Interviewer: The starting design is a nanobody aimed at a SnoaL-like domain-containing protein from a Deltaproteobacteria bacterium.

The target is: MVPARSSTREPAMKQNDTSERNKAIVRALYEAYNRRDYEAAFAHKAEDYTIEVTGTSWVSGRFQGRDYVRHELLPRVFPEGVTFRLRNLVAEGDVVMAEWENEAHRGGSVYRGRAVEVFEFDGDKIKRVRAYVDPAPQMAFFGEQPPASR

The nanobody is: QVQLQESGGGLVQAGGSLRLSCAASGRTDNLNTMGWFRQAPGKEREFVTAIRWSDGLTNYADSVKGRFTISRDNAKNTAYLQMNSLKPEDTAVYYCAGQLFGFRLREGYIDYWGQGTQVTVSS

In silico complex, binder last:
Amino acid sequence: MVPARSSTREPAMKQNDTSERNKAIVRALYEAYNRRDYEAAFAHKAEDYTIEVTGTSWVSGRFQGRDYVRHELLPRVFPEGVTFRLRNLVAEGDVVMAEWENEAHRGGSVYRGRAVEVFEFDGDKIKRVRAYVDPAPQMAFFGEQPPASR
Amino acid sequence: QVQLQESGGGLVQAGGSLRLSCAASGRTDNLNTMGWFRQAPGKEREFVTAIRWSDGLTNYADSVKGRFTISRDNAKNTAYLQMNSLKPEDTAVYYCAGQLFGFRLREGYIDYWGQGTQVTVSS
Repeated sequence: MVPARSSTREPAMKQNDTSERNKAIVRALYEAYNRRDYEAAFAHKAEDYTIEVTGTSWVSGRFQGRDYVRHELLPRVFPEGVTFRLRNLVAEGDVVMAEWENEAHRGGSVYRGRAVEVFEFDGDKIKRVRAYVDPAPQMAFFGEQPPASR
Repeated sequence: QVQLQESGGGLVQAGGSLRLSCAASGRTDNLNTMGWFRQAPGKEREFVTAIRWSDGLTNYADSVKGRFTISRDNAKNTAYLQMNSLKPEDTAVYYCAGQLFGFRLREGYIDYWGQGTQVTVSS
């Protein structure tokens, strides 16, 4: 009677190929953000994907929809773009975890954040994202309410 | 757009209870926070309570803490306000409010308002 290690050879190989594909997608996503290529940055996000951002600032909460996040949320949060510096990227199956620092300019001020972002895949599409953002610089910079849009 | 429908207002004696409901309909996918404001005659509208839709985080005005409880039913897109130990100073029109961004409700940032429901607390 032979246990699990020998029986996982095929899933482990497919799982390894899946993990490397998923990491490549996420790495390319940050590179696209850094060059302001939002078509590429959102190319692998599911139409109905969700993102949850920790904290209690106005940029925190749960947001749904690739097109909403790309066209409504992102320009309000980072009107002058955002640059990521990836520190660590690890994957297991359909999950990728990315540790990064970011920088964004906003009206002459500079935001510097750090986070771990968790990506959950469905096939080659990102279905759910959770951003565990350092809350202190987030609140200090963004505050409780968005800038007056009116 | 989003429509907010309040219900549950009325006349009650001091010390009594009422429960308000606010049902959200329309494009509610990204409604982040719901809650209530109230306005007594001749006064400015003031914050009462809020609940964040995703995780149920709540906030209360000091004047209602311990007496009012906000809750939510995400499946029905409905928020509930249980008002206990009501006092004459709770008499007001209660407005349901919805906000797309941020947790703390502030009147200038409210995206959607209900029509209001009258709560009258008699002595």

How does it sit?

Designer: Numbering runs sequentially along each chain, without an antibody scheme. In CDR1, N30 meets the target's Q64 and Y68. In CDR2, R52 and S54 reach target G55 and R62. In CDR3, F101 lies against the target's W58, F63, L73, R76 and P146, while R104, R106 and Y109 cover the target loop from E144 to P146, with R104 forming a salt bridge to E144. All structures and mutation effects here are computed, not measured. Each variant is compared with the parent, the best design so far.

Interviewer: The binder's F103, in CDR3, grazes target T56. Is predicted binding diminished in the F103L variant?

Designer: Yes, diminished, and the variant has no reliable pose. So light a contact hardly explains that, though the flat ring may support the loop in a way leucine cannot.

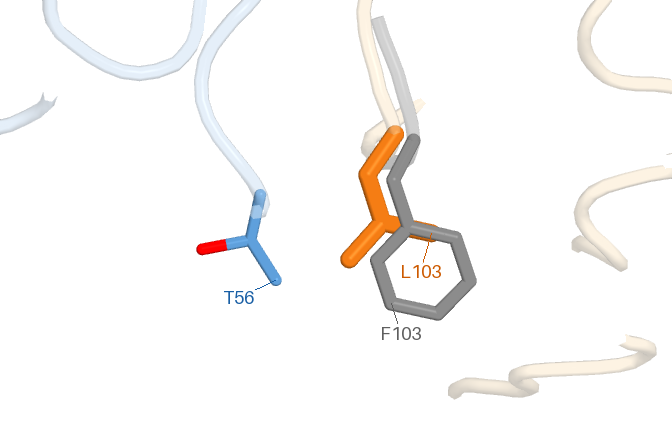
F103L beside target T56, with the old side chain gray, the new one orange and target residues blue. The close-ups each come from a single predicted structure, whose polar contacts are dashed; the discussion ignores those that don't recur across predictions.

Interviewer: The binder's R52 hydrogen-bonds to the backbone of target G55. What is the net effect of R52M?

Designer: A net loss in predicted binding, with no dependable placement on the target. Methionine retains much of arginine's length but cannot donate that hydrogen bond, which is probably the trouble.

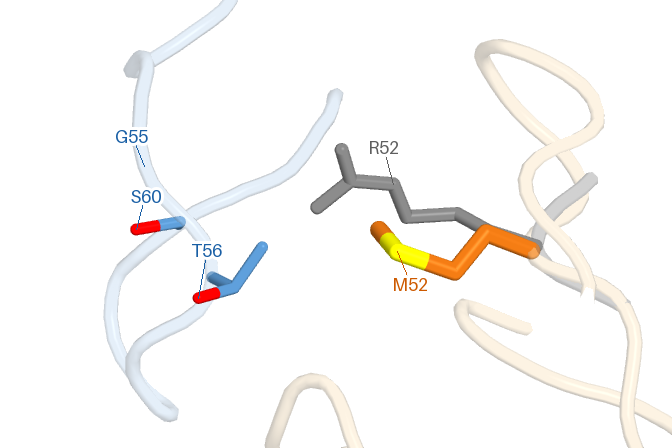
R52M laid onto the parent's pose, with target G55, T56 and S60.

Interviewer: Y109, in CDR3, rests on target Q145 and P146. What happens when the binder carries Y109W?

Designer: Predicted binding improves greatly, and this becomes the parent. W109 lies against E144 and Q145. The backbone hydrogen bond to Q145 passes from the binder's R104 to F101, and R106 loses its contact with Q145. The broader ring probably covers this loop better and reseats CDR3.

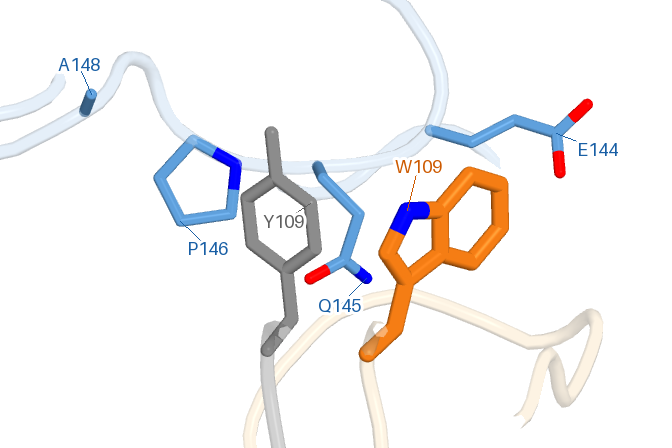
Y109W with target E144, Q145, P146 and A148.

Interviewer: N32, in CDR1, only brushes target S60, G61 and R62. How would you characterise N32H?

Designer: Very unfavourable: predicted binding suffers badly, and no convincing pose emerges. A rigid imidazole may be unable to present its polar atoms suitably to the target strand.

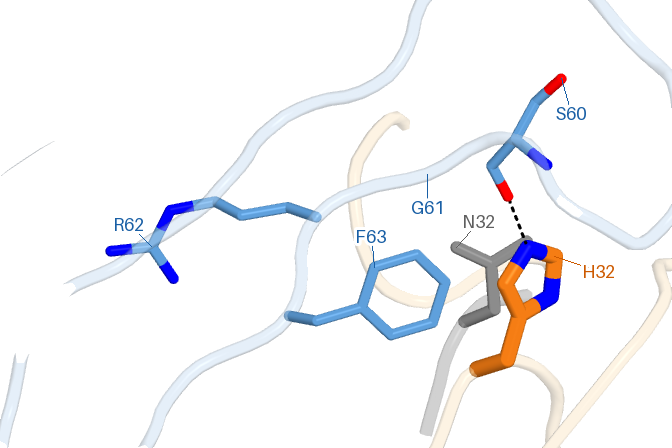
N32H with target S60, G61, R62 and F63.

Interviewer: The binder's F101 now touches target W58, F63, R76 and P146, and its backbone bonds to Q145. Suppose I say F101H would impair recognition. True?

Designer: True, recognition is predicted to be severely impaired, leaving the pose uncertain. Histidine is aromatic, but smaller and more polar, so it probably suits this largely hydrophobic patch poorly.

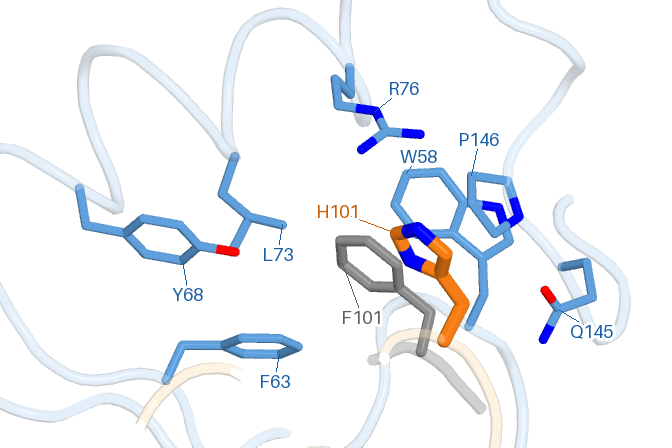
F101H laid onto the parent's pose, with target residues including W58, F63, R76 and P146.

Interviewer: S54, in CDR2, sits against target R62. Would S54F be a gain or a loss?

Designer: A predicted gain, so the parent now carries Y109W+S54F. F54 keeps the contact with R62 and extends to the target's E52 and G61. The ring probably covers strand surface that serine is too small to reach, and aromatic faces pair well with arginine.

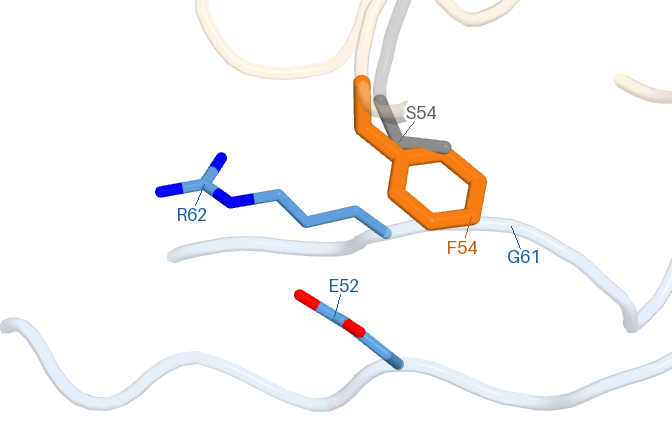
S54F with target E52, G61 and R62.

Interviewer: In this parent, F101 touches target L73 as well as W58, F63, R76 and P146. Is predicted binding diminished in the F101D variant?

Designer: Yes, sharply. D101 forms a salt bridge with R76, and the binder's W109 picks up P146, but the ring's packing and the backbone bond to Q145 disappear. An ion pair apparently cannot replace that hydrophobic contact.

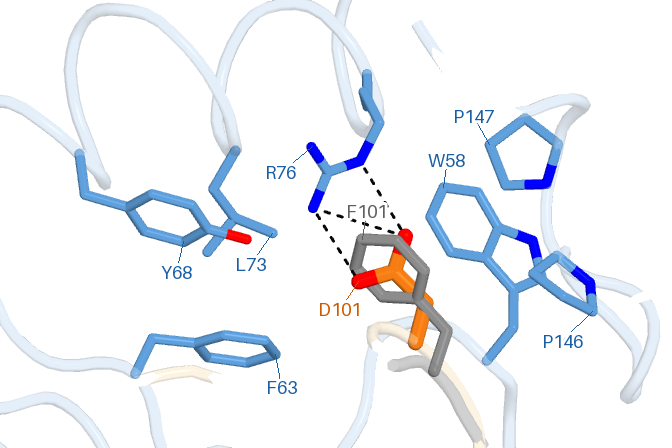
F101D with target residues including W58, F63, L73, R76 and P146.

Interviewer: The binder's N30 hydrogen-bonds to the backbone of target Q64 and leans on Y68. What is the net effect of N30F?

Designer: A net loss in modelled binding. F30 still lies against Y68, but the hydrogen bond is gone. The amide seems to offer more here than a larger nonpolar surface does.

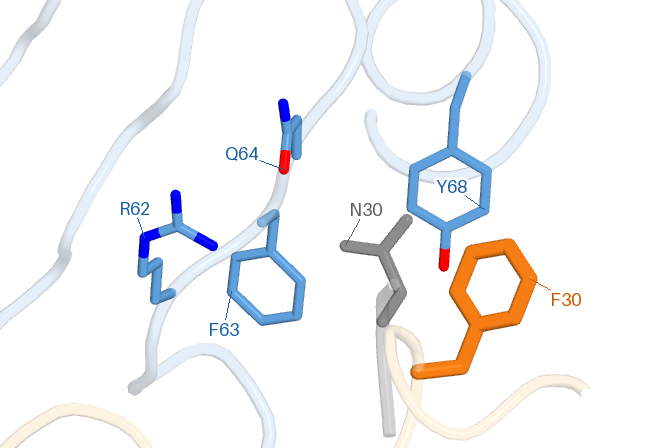
N30F with target R62, F63, Q64 and Y68.

Interviewer: Q99, in CDR3, makes only glancing contact with target Q145. What happens with Q99D?

Designer: Predicted binding deteriorates heavily, and the complex has no trustworthy pose. The contacts do not account for this. A negative charge near the target's E144 loop, or a disturbed CDR3 shape, could be responsible.

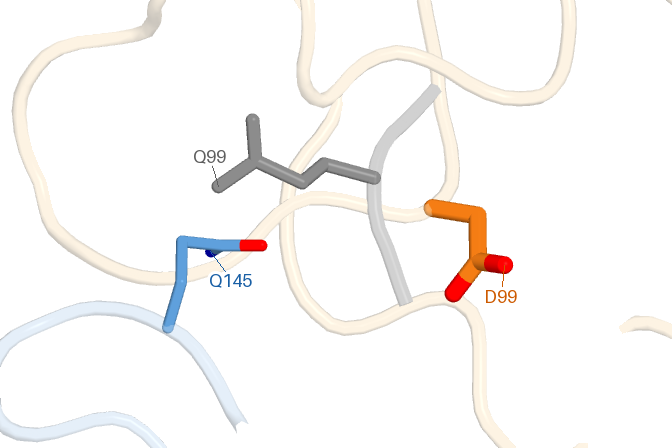
Q99D laid onto the parent's pose, with target Q145.

Interviewer: L57, in CDR2, just skims target T56. How would you characterise L57T?

Designer: Strongly unfavourable for predicted binding. T57 has no consistent contact with the target, and the binder's F103 loses the packing it has against T56 in this parent. Leucine may help hold that ring in place, a job for which threonine is too short or too polar.

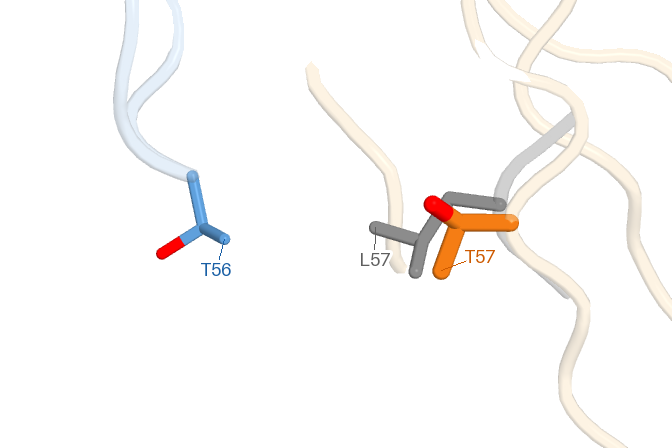
L57T with target T56.

Interviewer: Back to the binder's N30, with its bond to target Q64 and its contact with Y68. N30D would impair recognition: true?

Designer: True, and the predicted impairment is large. D30 holds neither contact steadily. Aspartate has nearly the same shape as asparagine but is charged and lacks its hydrogen-bond donor. Together with N30F, this suggests that the target backbone wants a donor here.

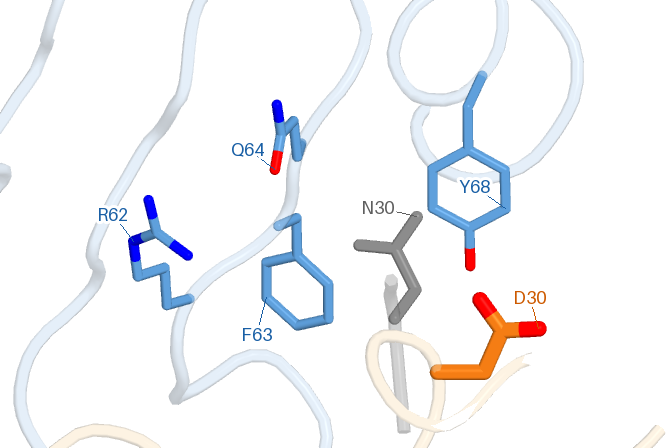
N30D with target R62, F63, Q64 and Y68.

Interviewer: G102, in CDR3, lightly touches target S57, W58, E144 and Q145. Would G102P be a gain or a loss?

Designer: A large predicted loss, with no well-defined pose. Proline adds bulk, restricts the backbone and removes its amide hydrogen. Any of these could upset a loop passing between two target loops.

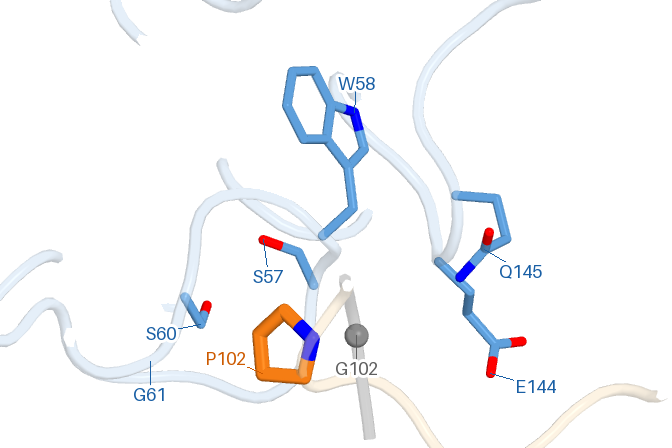
G102P laid onto the parent's pose, with target residues including S57, W58, E144 and Q145.

Interviewer: The binder's N32 still only brushes target S60, G61 and R62. Is predicted binding diminished in the N32Q variant?

Designer: No, it is enhanced, and N32Q joins the parent. Q32 hydrogen-bonds to the backbone of R62 and rests against F63, although the binder's F101 gives up its contact with target L73. The extra methylene probably brings a flexible amide within reach of the strand, in a geometry that histidine cannot match.

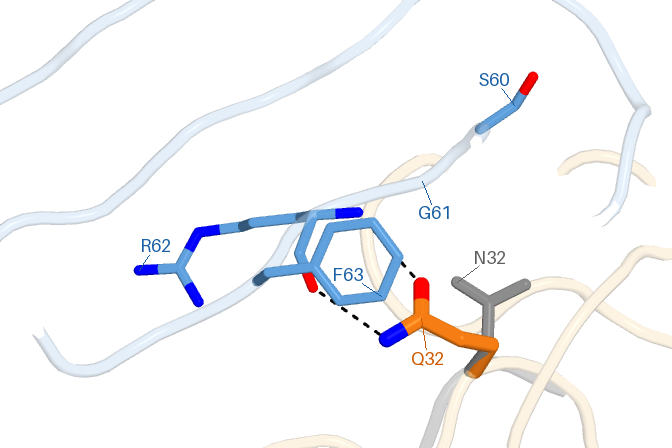
N32Q with target S60, G61, R62 and F63.

Interviewer: The binder's R52 retains its bond to the backbone of target G55. What is the net effect of R52N?

Designer: A large net loss in predicted binding. N52 makes no lasting target contact. The binder's F103 gains a contact with S60, but F54 loses G61 and R104 stops packing against E144. Asparagine can donate a hydrogen bond but is probably too short. Given R52M, the position seems to need both reach and a donor.

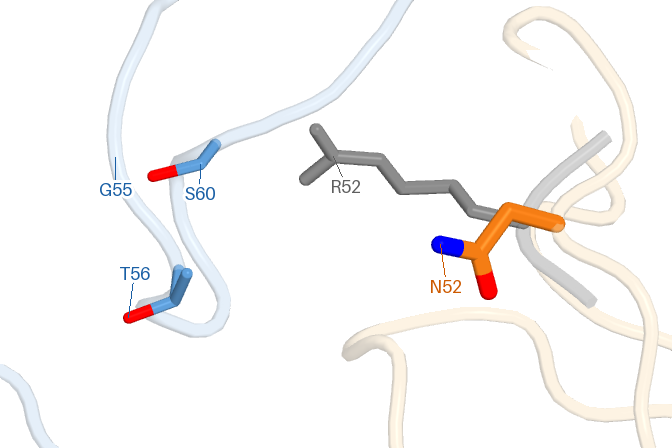
R52N with target G55, T56 and S60.

Interviewer: Consider the binder's G102 again, close to target S57, W58, E144 and Q145. What happens with G102L?

Designer: Predicted binding falls steeply, and no credible pose results. Leucine lacks proline's backbone constraint and still fares badly. There may be no room for a side chain, or the loop may need a conformation that glycine adopts most easily.

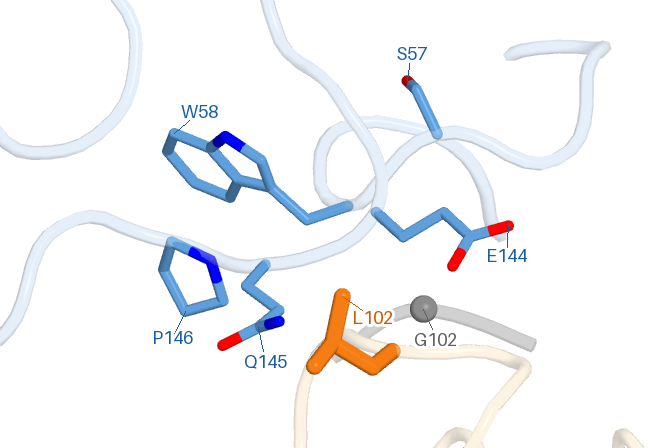
G102L with target S57, W58, E144, Q145 and P146.

Interviewer: The binder's F54 covers target E52, G61 and R62. How would you characterise F54R?

Designer: Very unfavourable: predicted binding drops markedly. R54 forms a salt bridge with target E52 and still touches G61 and R62, but the binder's R52 loses its hydrogen bond to G55. Another positive charge near binder R52 and target R62 may disturb an arrangement that the neutral ring preserves.

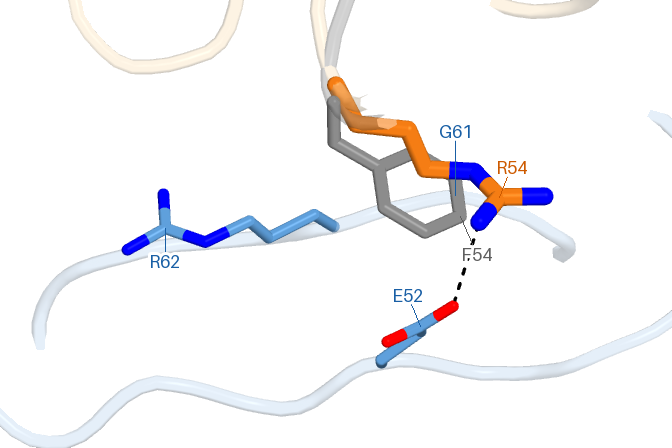
F54R with target E52, G61 and R62.

Interviewer: Which design comes out best overall?

Designer: The one carrying N32Q+S54F+Y109W. It has a confidently modelled interface and is predicted to bind far better than the starting design.

Its sequence is: QVQLQESGGGLVQAGGSLRLSCAASGRTDNLQTMGWFRQAPGKEREFVTAIRWFDGLTNYADSVKGRFTISRDNAKNTAYLQMNSLKPEDTAVYYCAGQLFGFRLREGWIDYWGQGTQVTVSS

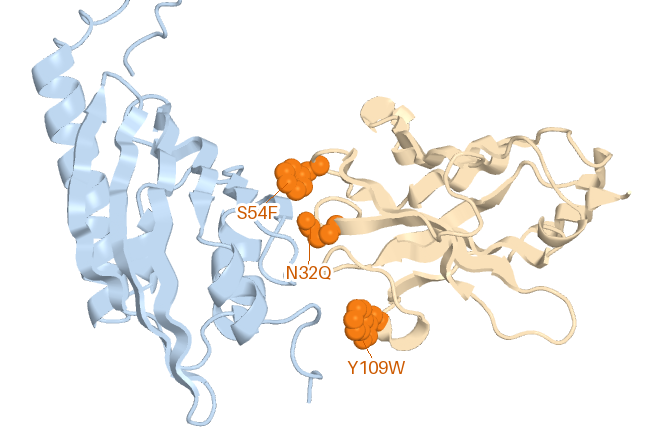
The whole final complex, with the target pale blue, the binder pale orange and the side chains that differ from the start as orange spheres.

Interviewer: What does this target want from a binder?

Designer: The predictions favour aromatic side chains at three main binder positions: F101 against the target's W58, F63, R76 and P146, W109 on the E144 and Q145 loop, and F54 across E52, G61 and R62. Around these, they favour hydrogen bonds to the target backbone from side chains of suitable length: N30 to Q64, Q32 to R62 and R52 to G55. The binder's R104 keeps a salt bridge with target E144, though no variant tests its worth.

They also favour retaining the binder's L57, Q99, G102 and F103, whose light contacts seem to understate their importance. They disfavour proline or leucine at 102, histidine at 32 or 101, aspartate at 30 or 99, and giving up a donor or its reach at 30 or 52. Trading a well-seated ring for a salt bridge is also something to avoid: at both 54 and 101 the ion pair forms in the model, yet predicted binding is far weaker.